# Mutations in an antibody Fv against an Imm45 family immunity protein

The target was an Imm45 family immunity protein from Paracidovorax.

Target sequence: MTEKINLANHQENLERGCILRCESNVDNQVDAVDLMIIELNINKEREYALLIITGYKAGLIYTILPKESFPSTEEGHVIDIEWLRSNWNKWGYLGFAEKDVYVIKNA

Starting Fv, numbered sequentially along each chain: VH: QVQLVQSGAEVKKPGASVKVSCKASGYTSTNQLINWVRQAPRQGLEWMGMINLSSGSERYAQKFKDRVTMTRDTSTSTVYMELSSLRSEDTAVYYCARTHLDYFYYTPFYWGQGTLVTVSS VL: DIVMTQTPLSLSVTPGQPASISCRSSESLERYFRPIQLYWYLHKPGQPPQLLIYLVSNRDSGVPDRFSGSGSGTDFTLKISRVEAEDVGVYYCMQATQHPPTFGGGTKVEIK

In silico complex, binder last:
Amino acid sequence: MTEKINLANHQENLERGCILRCESNVDNQVDAVDLMIIELNINKEREYALLIITGYKAGLIYTILPKESFPSTEEGHVIDIEWLRSNWNKWGYLGFAEKDVYVIKNA
Amino acid sequence: QVQLVQSGAEVKKPGASVKVSCKASGYTSTNQLINWVRQAPRQGLEWMGMINLSSGSERYAQKFKDRVTMTRDTSTSTVYMELSSLRSEDTAVYYCARTHLDYFYYTPFYWGQGTLVTVSS
Amino acid sequence: DIVMTQTPLSLSVTPGQPASISCRSSESLERYFRPIQLYWYLHKPGQPPQLLIYLVSNRDSGVPDRFSGSGSGTDFTLKISRVEAEDVGVYYCMQATQHPPTFGGGTKVEIK
């Protein structure tokens, strides 16, 4: 069962593997671009990225998030939700405001 | 070719509202966005907001968010921009402009002809 | 918001001479895996803005090759190798790399 929560109102830090769904809904047909939060360990430095998992661009990395995206307290495997909301205009999927992006946790 | 046709010029008194229409003709893909940009006399171009024609989702510039409303009518492929509580400094040419998001970037703006709104006593 | 600063505010150019317009952003427009979303428009009196250059350096269809765009980071340039009478108008840069889209203040080009 998939949990779906609006990014603008999401309270918890996001774990790797969470999906950010950027929905368009036309005449009761859902059309969405899904971005998965993935972990990269390039040069043994932990980084998180948004991976496109839907449509003809599936499999491409949309962006790599800066180190500020995860908590300074070294919590494992999470993205700081307050940082993500505050920085969505710079680092998020451009066509969609936070209110139109849904967090989908692993089933 | 996609055409954007805007409603005609308007004259309004301070405190009133204006609603400008923008009709998109031609076939469109998903994630079509209509931007609204204005130019006051002797001023540059100022982005006001956008609406996703497919979803109806809006994003407004902070300056206008309390006075602007953007809506759509999918049956006529028409977008509306309503600006309320008009002031004389809202006198401007208002343009609609179409773009779409191809995952990584916006396509360039394709502009309507512009609508002059004059706010005077 | 990203502030786009254009210089000069105006140019008066002898026909056939080159012109160069600068656009500087308050933050880098570089993003990993995404192209720099910087666009140049020409706004002639009585007409809507007209696209010249998209994604920094690509000319739109039908735009003469005397127009060229370049730049990276925060610094971008539009060049006109030989200004003609039809090139008169106000030139705007616009960034869409980061929401919201923002325009430069414009550069008026006139023939002297």

None of these binders was made or assayed; all structures and binding effects were predicted.

## Glycine in place of VH Tyr103

Put simply, glycine in place of VH Tyr103 was predicted to make the Fv stick far less tightly. The tyrosine had rested against target Val33, Ile52, Tyr56 and Lys57, and without it the Fv could not be placed reliably. Glycine has no side chain to cover that surface and may also have loosened the CDR-H3 loop. The starting design remained the parent.

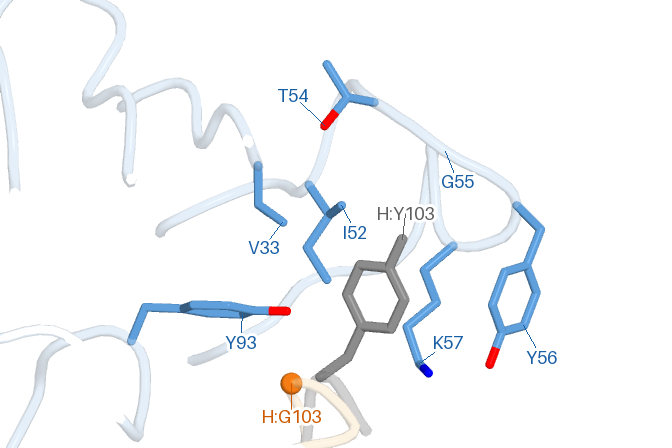
Glycine (new, orange) in place of VH Tyr103 (old, gray), with target residues in blue, including Val33, Ile52, Tyr56 and Lys57. In every panel, a dashed line is a polar contact in that particular model; some don't hold up in repeat predictions, and the text doesn't count them.

## Tyrosine in place of VH Leu101

For tyrosine in place of VH Leu101, the prediction was greatly reduced binding. This CDR-H3 leucine had lain against target Tyr93 and Leu94. A larger, stiffer ring may not have fitted there, although the mutant gave no trustworthy complex in which to check.

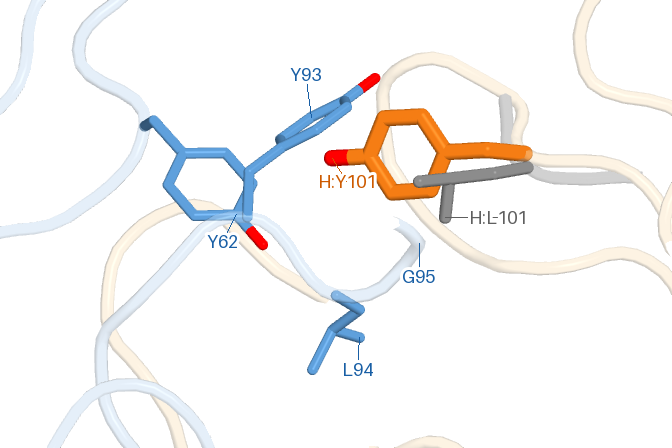
Tyrosine in place of VH Leu101, overlaid on the parent's pose near target Tyr62, Tyr93, Leu94 and Gly95.

## Leucine in place of VL Arg31 and tyrosine in place of VL His99

With leucine in place of VL Arg31 and tyrosine in place of VL His99, binding was expected to weaken. The leucine removed a positive charge beside target Lys90 and reached Trp91, while the tyrosine kept the backbone hydrogen bond to target Asn89 and added contact with Leu94.

VH contacts also shifted: new ones formed with target Gly95 and Phe96, but VH Arg59 lost Phe96 and VH Leu101 lost Leu94. This rearrangement may have outweighed the local gains, and the pair was dropped.

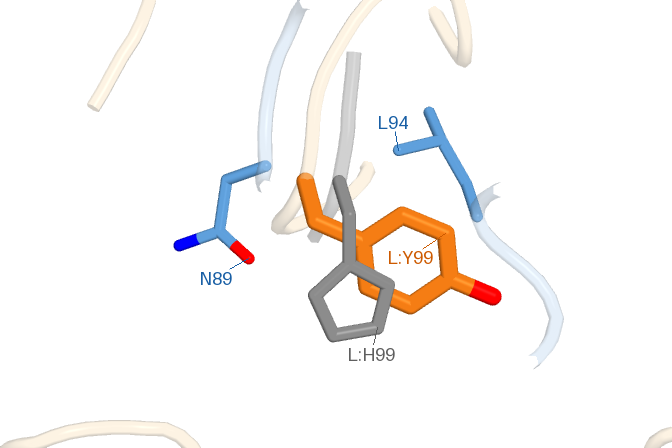
Tyrosine in place of VL His99, beside target Asn89 and Leu94.

## Histidine in place of VH Ser57 and tryptophan in place of VL Gln37

Relative to the parent, histidine in place of VH Ser57 with tryptophan in place of VL Gln37 made a much poorer predicted binder. The serine had hydrogen-bonded to target Asp100, and the glutamine had grazed target Leu94. No dependable binding mode emerged. Either larger side chain could have crowded the interface.

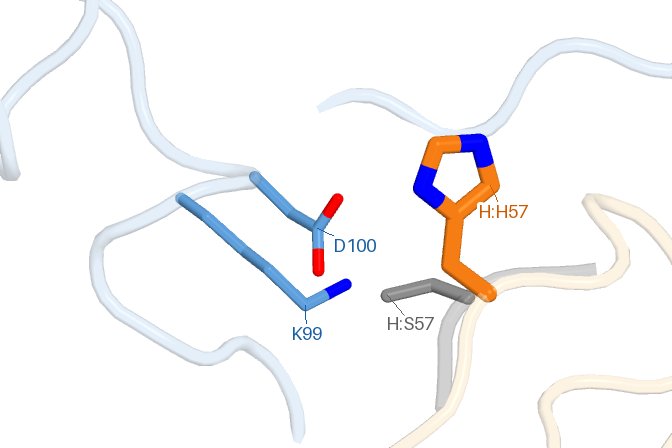
Histidine in place of VH Ser57, overlaid on the parent's pose near target Lys99 and Asp100.

## Glutamine in place of VL Glu27

Given glutamine in place of VL Glu27, the Fv was predicted to bind far less strongly. The glutamate had formed a salt bridge with target Lys90, whereas the similarly sized but neutral glutamine found no lasting partner. VH also lost contacts with target Asp31, Leu94 and Gly95, suggesting that the charge pair helped to seat this parent.

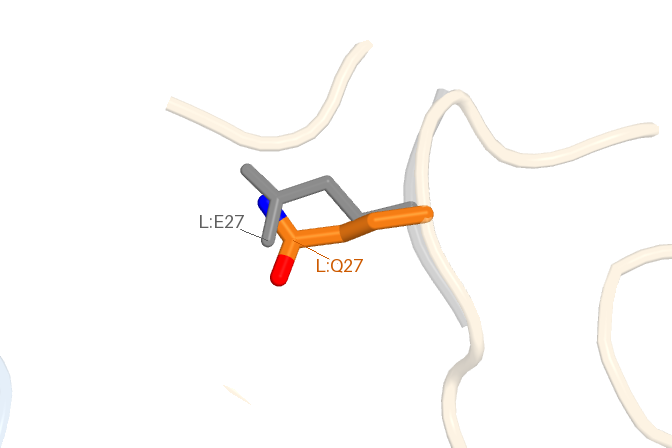
Glutamine in place of VL Glu27, with the parent overlaid on the mutant's pose and no target residue near enough to draw.

## Leucine in place of VH Asn52

With leucine in place of VH Asn52, the modelled complex was about equally stable. The asparagine had only brushed target Ser24 and Phe96. Leucine settled against Phe96 and VH Tyr106 against target Gly95, but VH Ser55 lost Ser24. The gains and loss apparently cancelled, and the parent was retained.

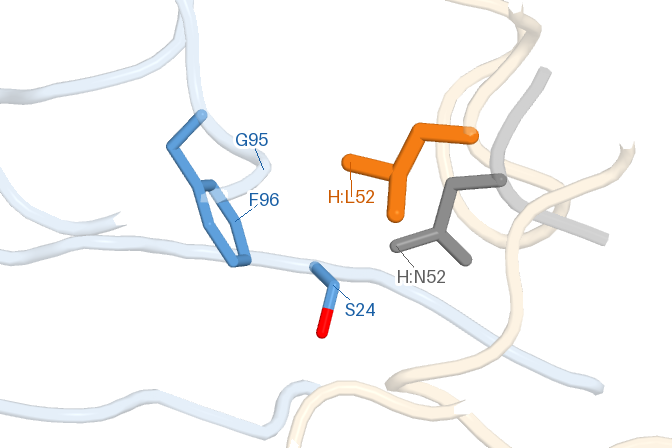
Leucine in place of VH Asn52, near target Ser24, Gly95 and Phe96.

## Isoleucine in place of VH Asp102

Isoleucine in place of VH Asp102 was predicted to loosen the Fv's hold greatly. The aspartate had hydrogen-bonded to target Tyr56, and the mutant had no well-defined position on the target. Isoleucine's side chain cannot accept that bond, and its branching may also have disturbed CDR-H3.

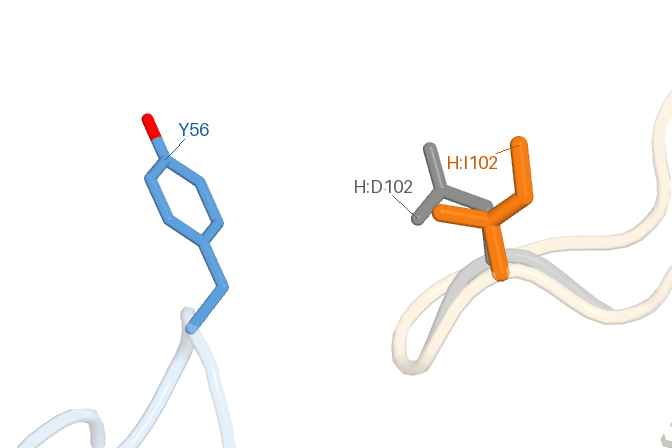
Isoleucine in place of VH Asp102, beside target Tyr56.

## Phenylalanine in place of VH Tyr106 and glutamate in place of VL Tyr32

For phenylalanine in place of VH Tyr106 with glutamate in place of VL Tyr32, the prediction was enhanced binding. This mutant became the parent.

The phenylalanine stayed against target Leu94 and lay on Gly95, whose backbone the tyrosine had hydrogen-bonded. The glutamate, like its predecessor, only skimmed target Tyr62 and Ile64. Elsewhere, the backbone of VH Tyr103 gained a hydrogen bond to target Tyr93, while VL Arg34 lost one to the target Lys90 backbone. A nonpolar ring may have seated CDR-H3 better, but neither mutation was examined alone.

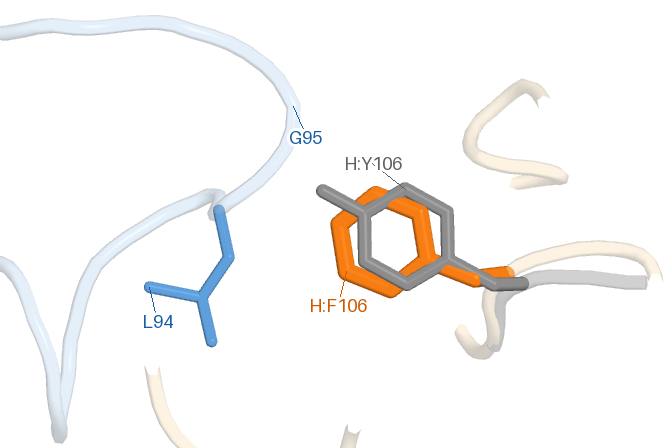
Phenylalanine in place of VH Tyr106, beside target Leu94 and Gly95.

## Leucine in place of VL Arg31

When leucine alone was put in place of VL Arg31, binding was expected to strengthen, and the mutation was carried forward. The arginine had held a positive charge near target Lys90. Leucine instead nestled against Lys90 and Trp91, and VL Arg34 regained its bond to the Lys90 backbone. Relief of repulsion and added nonpolar contact probably both helped.

This cast suspicion on VL Tyr99 in the earlier pair containing this leucine, although the parent had changed in between.

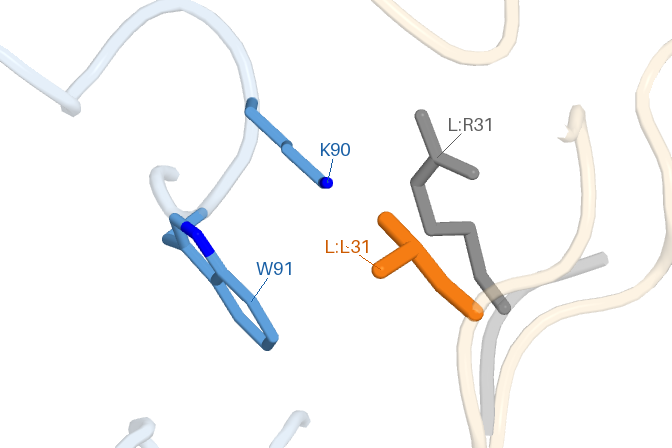
Leucine in place of VL Arg31, beside target Lys90 and Trp91.

## Glycine in place of VH Tyr103, in the new parent

Relative to the new parent, glycine in place of VH Tyr103 made a far poorer predicted binder. This time the complex could be inspected. Close packing with target Val33, Ile52, Tyr56 and Lys57 disappeared, as did the hydrogen bond to Tyr93, leaving only glancing contacts. A new salt bridge from VH Asp102 to target Lys57 evidently could not make up for the ring.

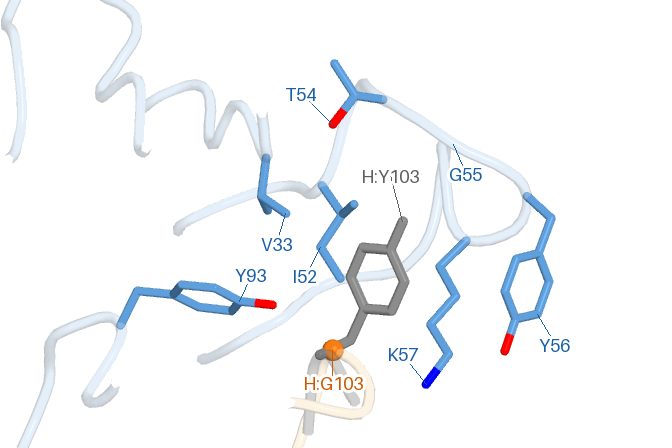
Glycine in place of VH Tyr103, near target Val33, Ile52, Tyr56, Lys57 and Tyr93.

## Serine in place of VH Thr30

With serine in place of VH Thr30, the Fv was predicted to bind about as strongly as before. Serine preserved this CDR-H1 contact with target Asp31 and added a hydrogen bond. Such a bond may gain little when it merely replaces bonds to water. Threonine was kept.

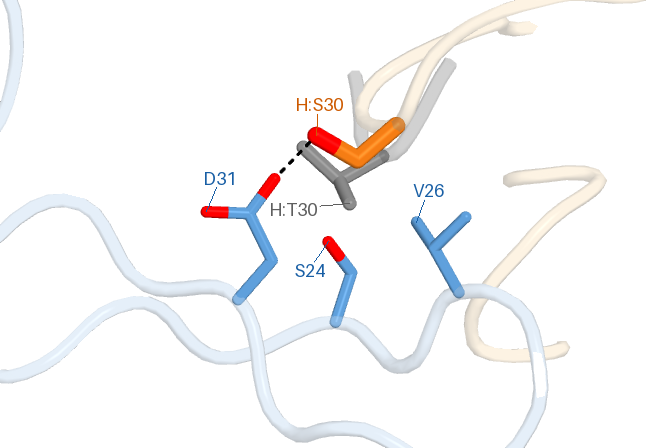
Serine in place of VH Thr30, near target Ser24, Val26 and Asp31.

## Serine in place of VH Thr30 and glycine in place of VH Tyr103

Once serine stood in place of VH Thr30 and glycine in place of VH Tyr103, the modelled complex was far less stable. Serine again bonded to target Asp31, while glycine again surrendered the tyrosine's packing and its bond to target Tyr93. The two single mutants pointed to glycine as the cause.

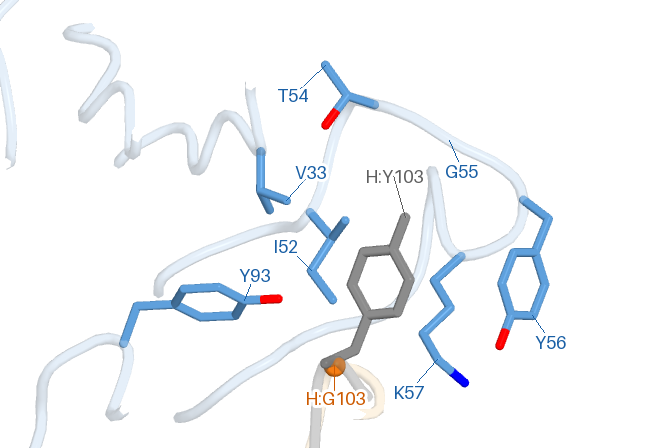
Glycine in place of VH Tyr103, with target Val33, Ile52, Tyr56, Lys57 and Tyr93.

## Asparagine in place of VH Leu101 and glycine in place of VL Phe33

Asparagine in place of VH Leu101 with glycine in place of VL Phe33 was predicted to make the Fv stick much less tightly. The asparagine retained contact with target Tyr93, reached Leu94 and hydrogen-bonded to its backbone. The glycine, however, gave up the phenylalanine's hold on target Ile61 and Ile64.

VH Ser57 also lost its packing with target Asp100, and VH Arg59 and Asp102 lost hydrogen bonds to target Leu94 and Tyr56, respectively. Removing two hydrophobic side chains probably unsettled the interface, though their shares could not be separated.

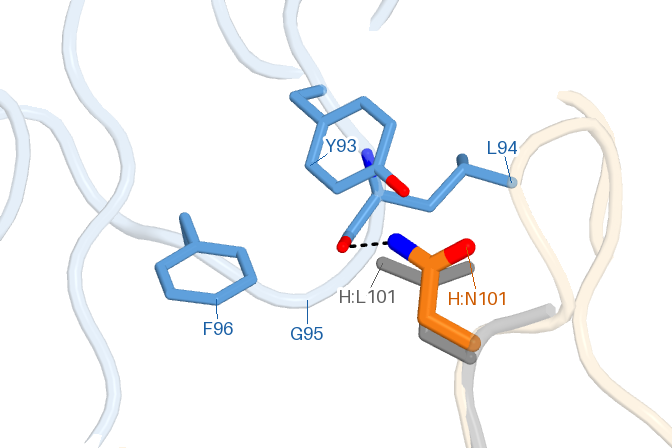
Asparagine in place of VH Leu101, near target Tyr93, Leu94, Gly95 and Phe96.

## Glycine in place of VH Tyr103 and phenylalanine in place of VL His99

For glycine in place of VH Tyr103 with phenylalanine in place of VL His99, the prediction was reduced binding. Glycine made only faint contacts, and VH Asp102 again paired with target Lys57. Phenylalanine reproduced the histidine's packing and backbone bond with target Asn89. The contacts did not explain why the penalty was milder than for glycine alone.

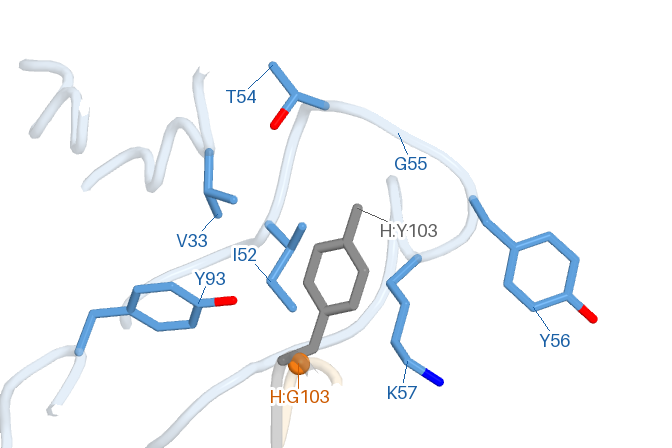
Glycine in place of VH Tyr103, beside target Val33, Ile52, Tyr56, Lys57 and Tyr93.

## Glutamine in place of VL Phe33

When glutamine was put in place of VL Phe33, binding was expected to weaken. Glutamine lay along target Tyr62, Thr63 and Ile64 and hydrogen-bonded to the Ile64 backbone, but lost Ile61. The two isoleucines seemed better served by a hydrophobic ring than by a polar amide, even one with a bonding partner.

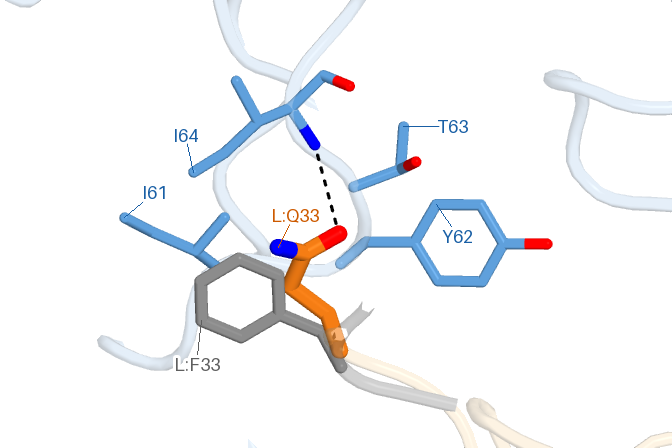
Glutamine in place of VL Phe33, beside target Ile61, Tyr62, Thr63 and Ile64.

## Isoleucine in place of both VH Thr28 and VH Leu53

Relative to the parent, isoleucine in place of both VH Thr28 and VH Leu53 gave a roughly equivalent predicted binder. Neither position engaged the target consistently before or after, which probably explained the result. Neither mutation was kept.

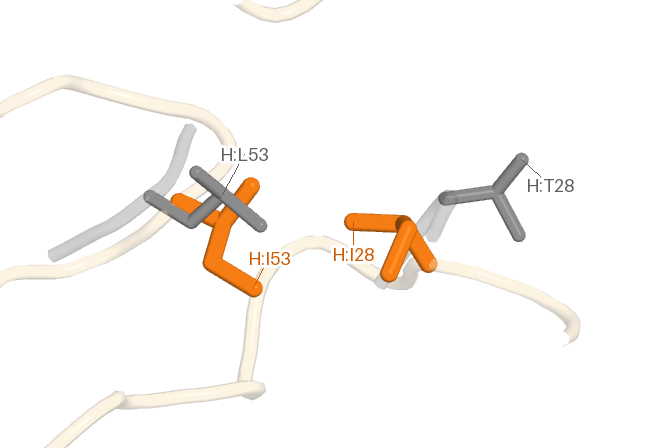
Isoleucine in place of VH Thr28 and VH Leu53, with no target residue near enough to draw.

## Glycine in place of VL Phe33 and phenylalanine in place of VL His99

Given glycine in place of VL Phe33 and phenylalanine in place of VL His99, the Fv was predicted to bind less strongly. Glycine lost target Ile64 and scarcely reached Ile61, while the new phenylalanine preserved the contacts with target Asn89. VH Phe104 picked up Ile61, and VH Ser57 lost its packing with target Asp100. The missing ring at VL position 33 was the likelier cause, in keeping with the glutamine mutant.

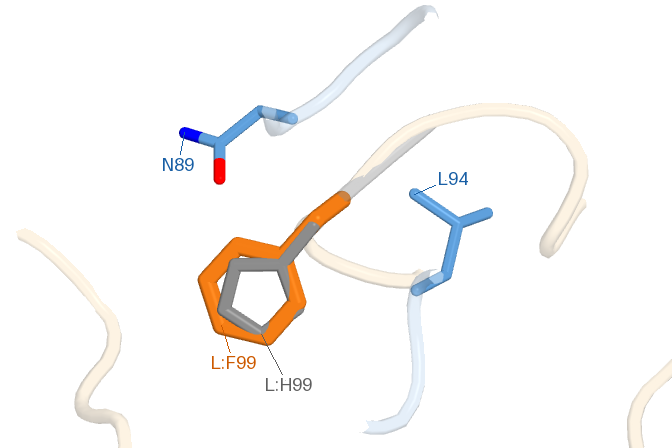
Phenylalanine in place of VL His99, beside target Asn89 and Leu94.

## The final design and what the target favored

The best design carried phenylalanine in place of VH Tyr106, leucine in place of VL Arg31 and glutamate in place of VL Tyr32. It was predicted to bind far better than the starting Fv, with moderate confidence in the modelled interface.

Final sequences: VH: QVQLVQSGAEVKKPGASVKVSCKASGYTSTNQLINWVRQAPRQGLEWMGMINLSSGSERYAQKFKDRVTMTRDTSTSTVYMELSSLRSEDTAVYYCARTHLDYFYFTPFYWGQGTLVTVSS VL: DIVMTQTPLSLSVTPGQPASISCRSSESLELEFRPIQLYWYLHKPGQPPQLLIYLVSNRDSGVPDRFSGSGSGTDFTLKISRVEAEDVGVYYCMQATQHPPTFGGGTKVEIK

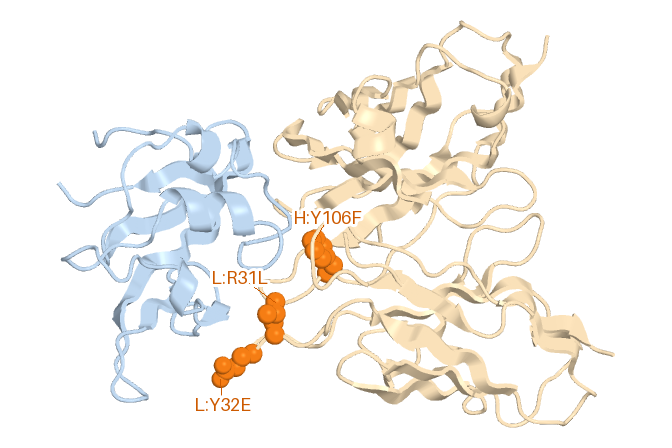
The final complex, with the target pale blue, the Fv pale orange and the mutated side chains as orange spheres.

The predictions favored a largely hydrophobic CDR-H3. VH Tyr103 covered target Val33, Ile52, Tyr56 and Lys57, while VH Leu101 met Tyr93 and VH Phe106 met Leu94 and Gly95. VH Phe104, never varied, lay against target Ile52, Lys57, Leu60 and Tyr62. In VL, they favored an aromatic ring at position 33 against target Ile61 and Ile64, and leucine at position 31 beside target Lys90 and Trp91.

They also favored keeping polar partners: VH Asp102 for target Tyr56 and, less certainly, the small VH Ser57 for target Asp100. VL Glu27 mattered in the starting Fv, although its salt bridge was absent from the final model. They disfavored glycine at VH 103 or VL 33, tyrosine at VH 101, a positive charge at VL 31, and giving up the packing of VH Tyr103 or VL Phe33 in exchange for a new polar contact.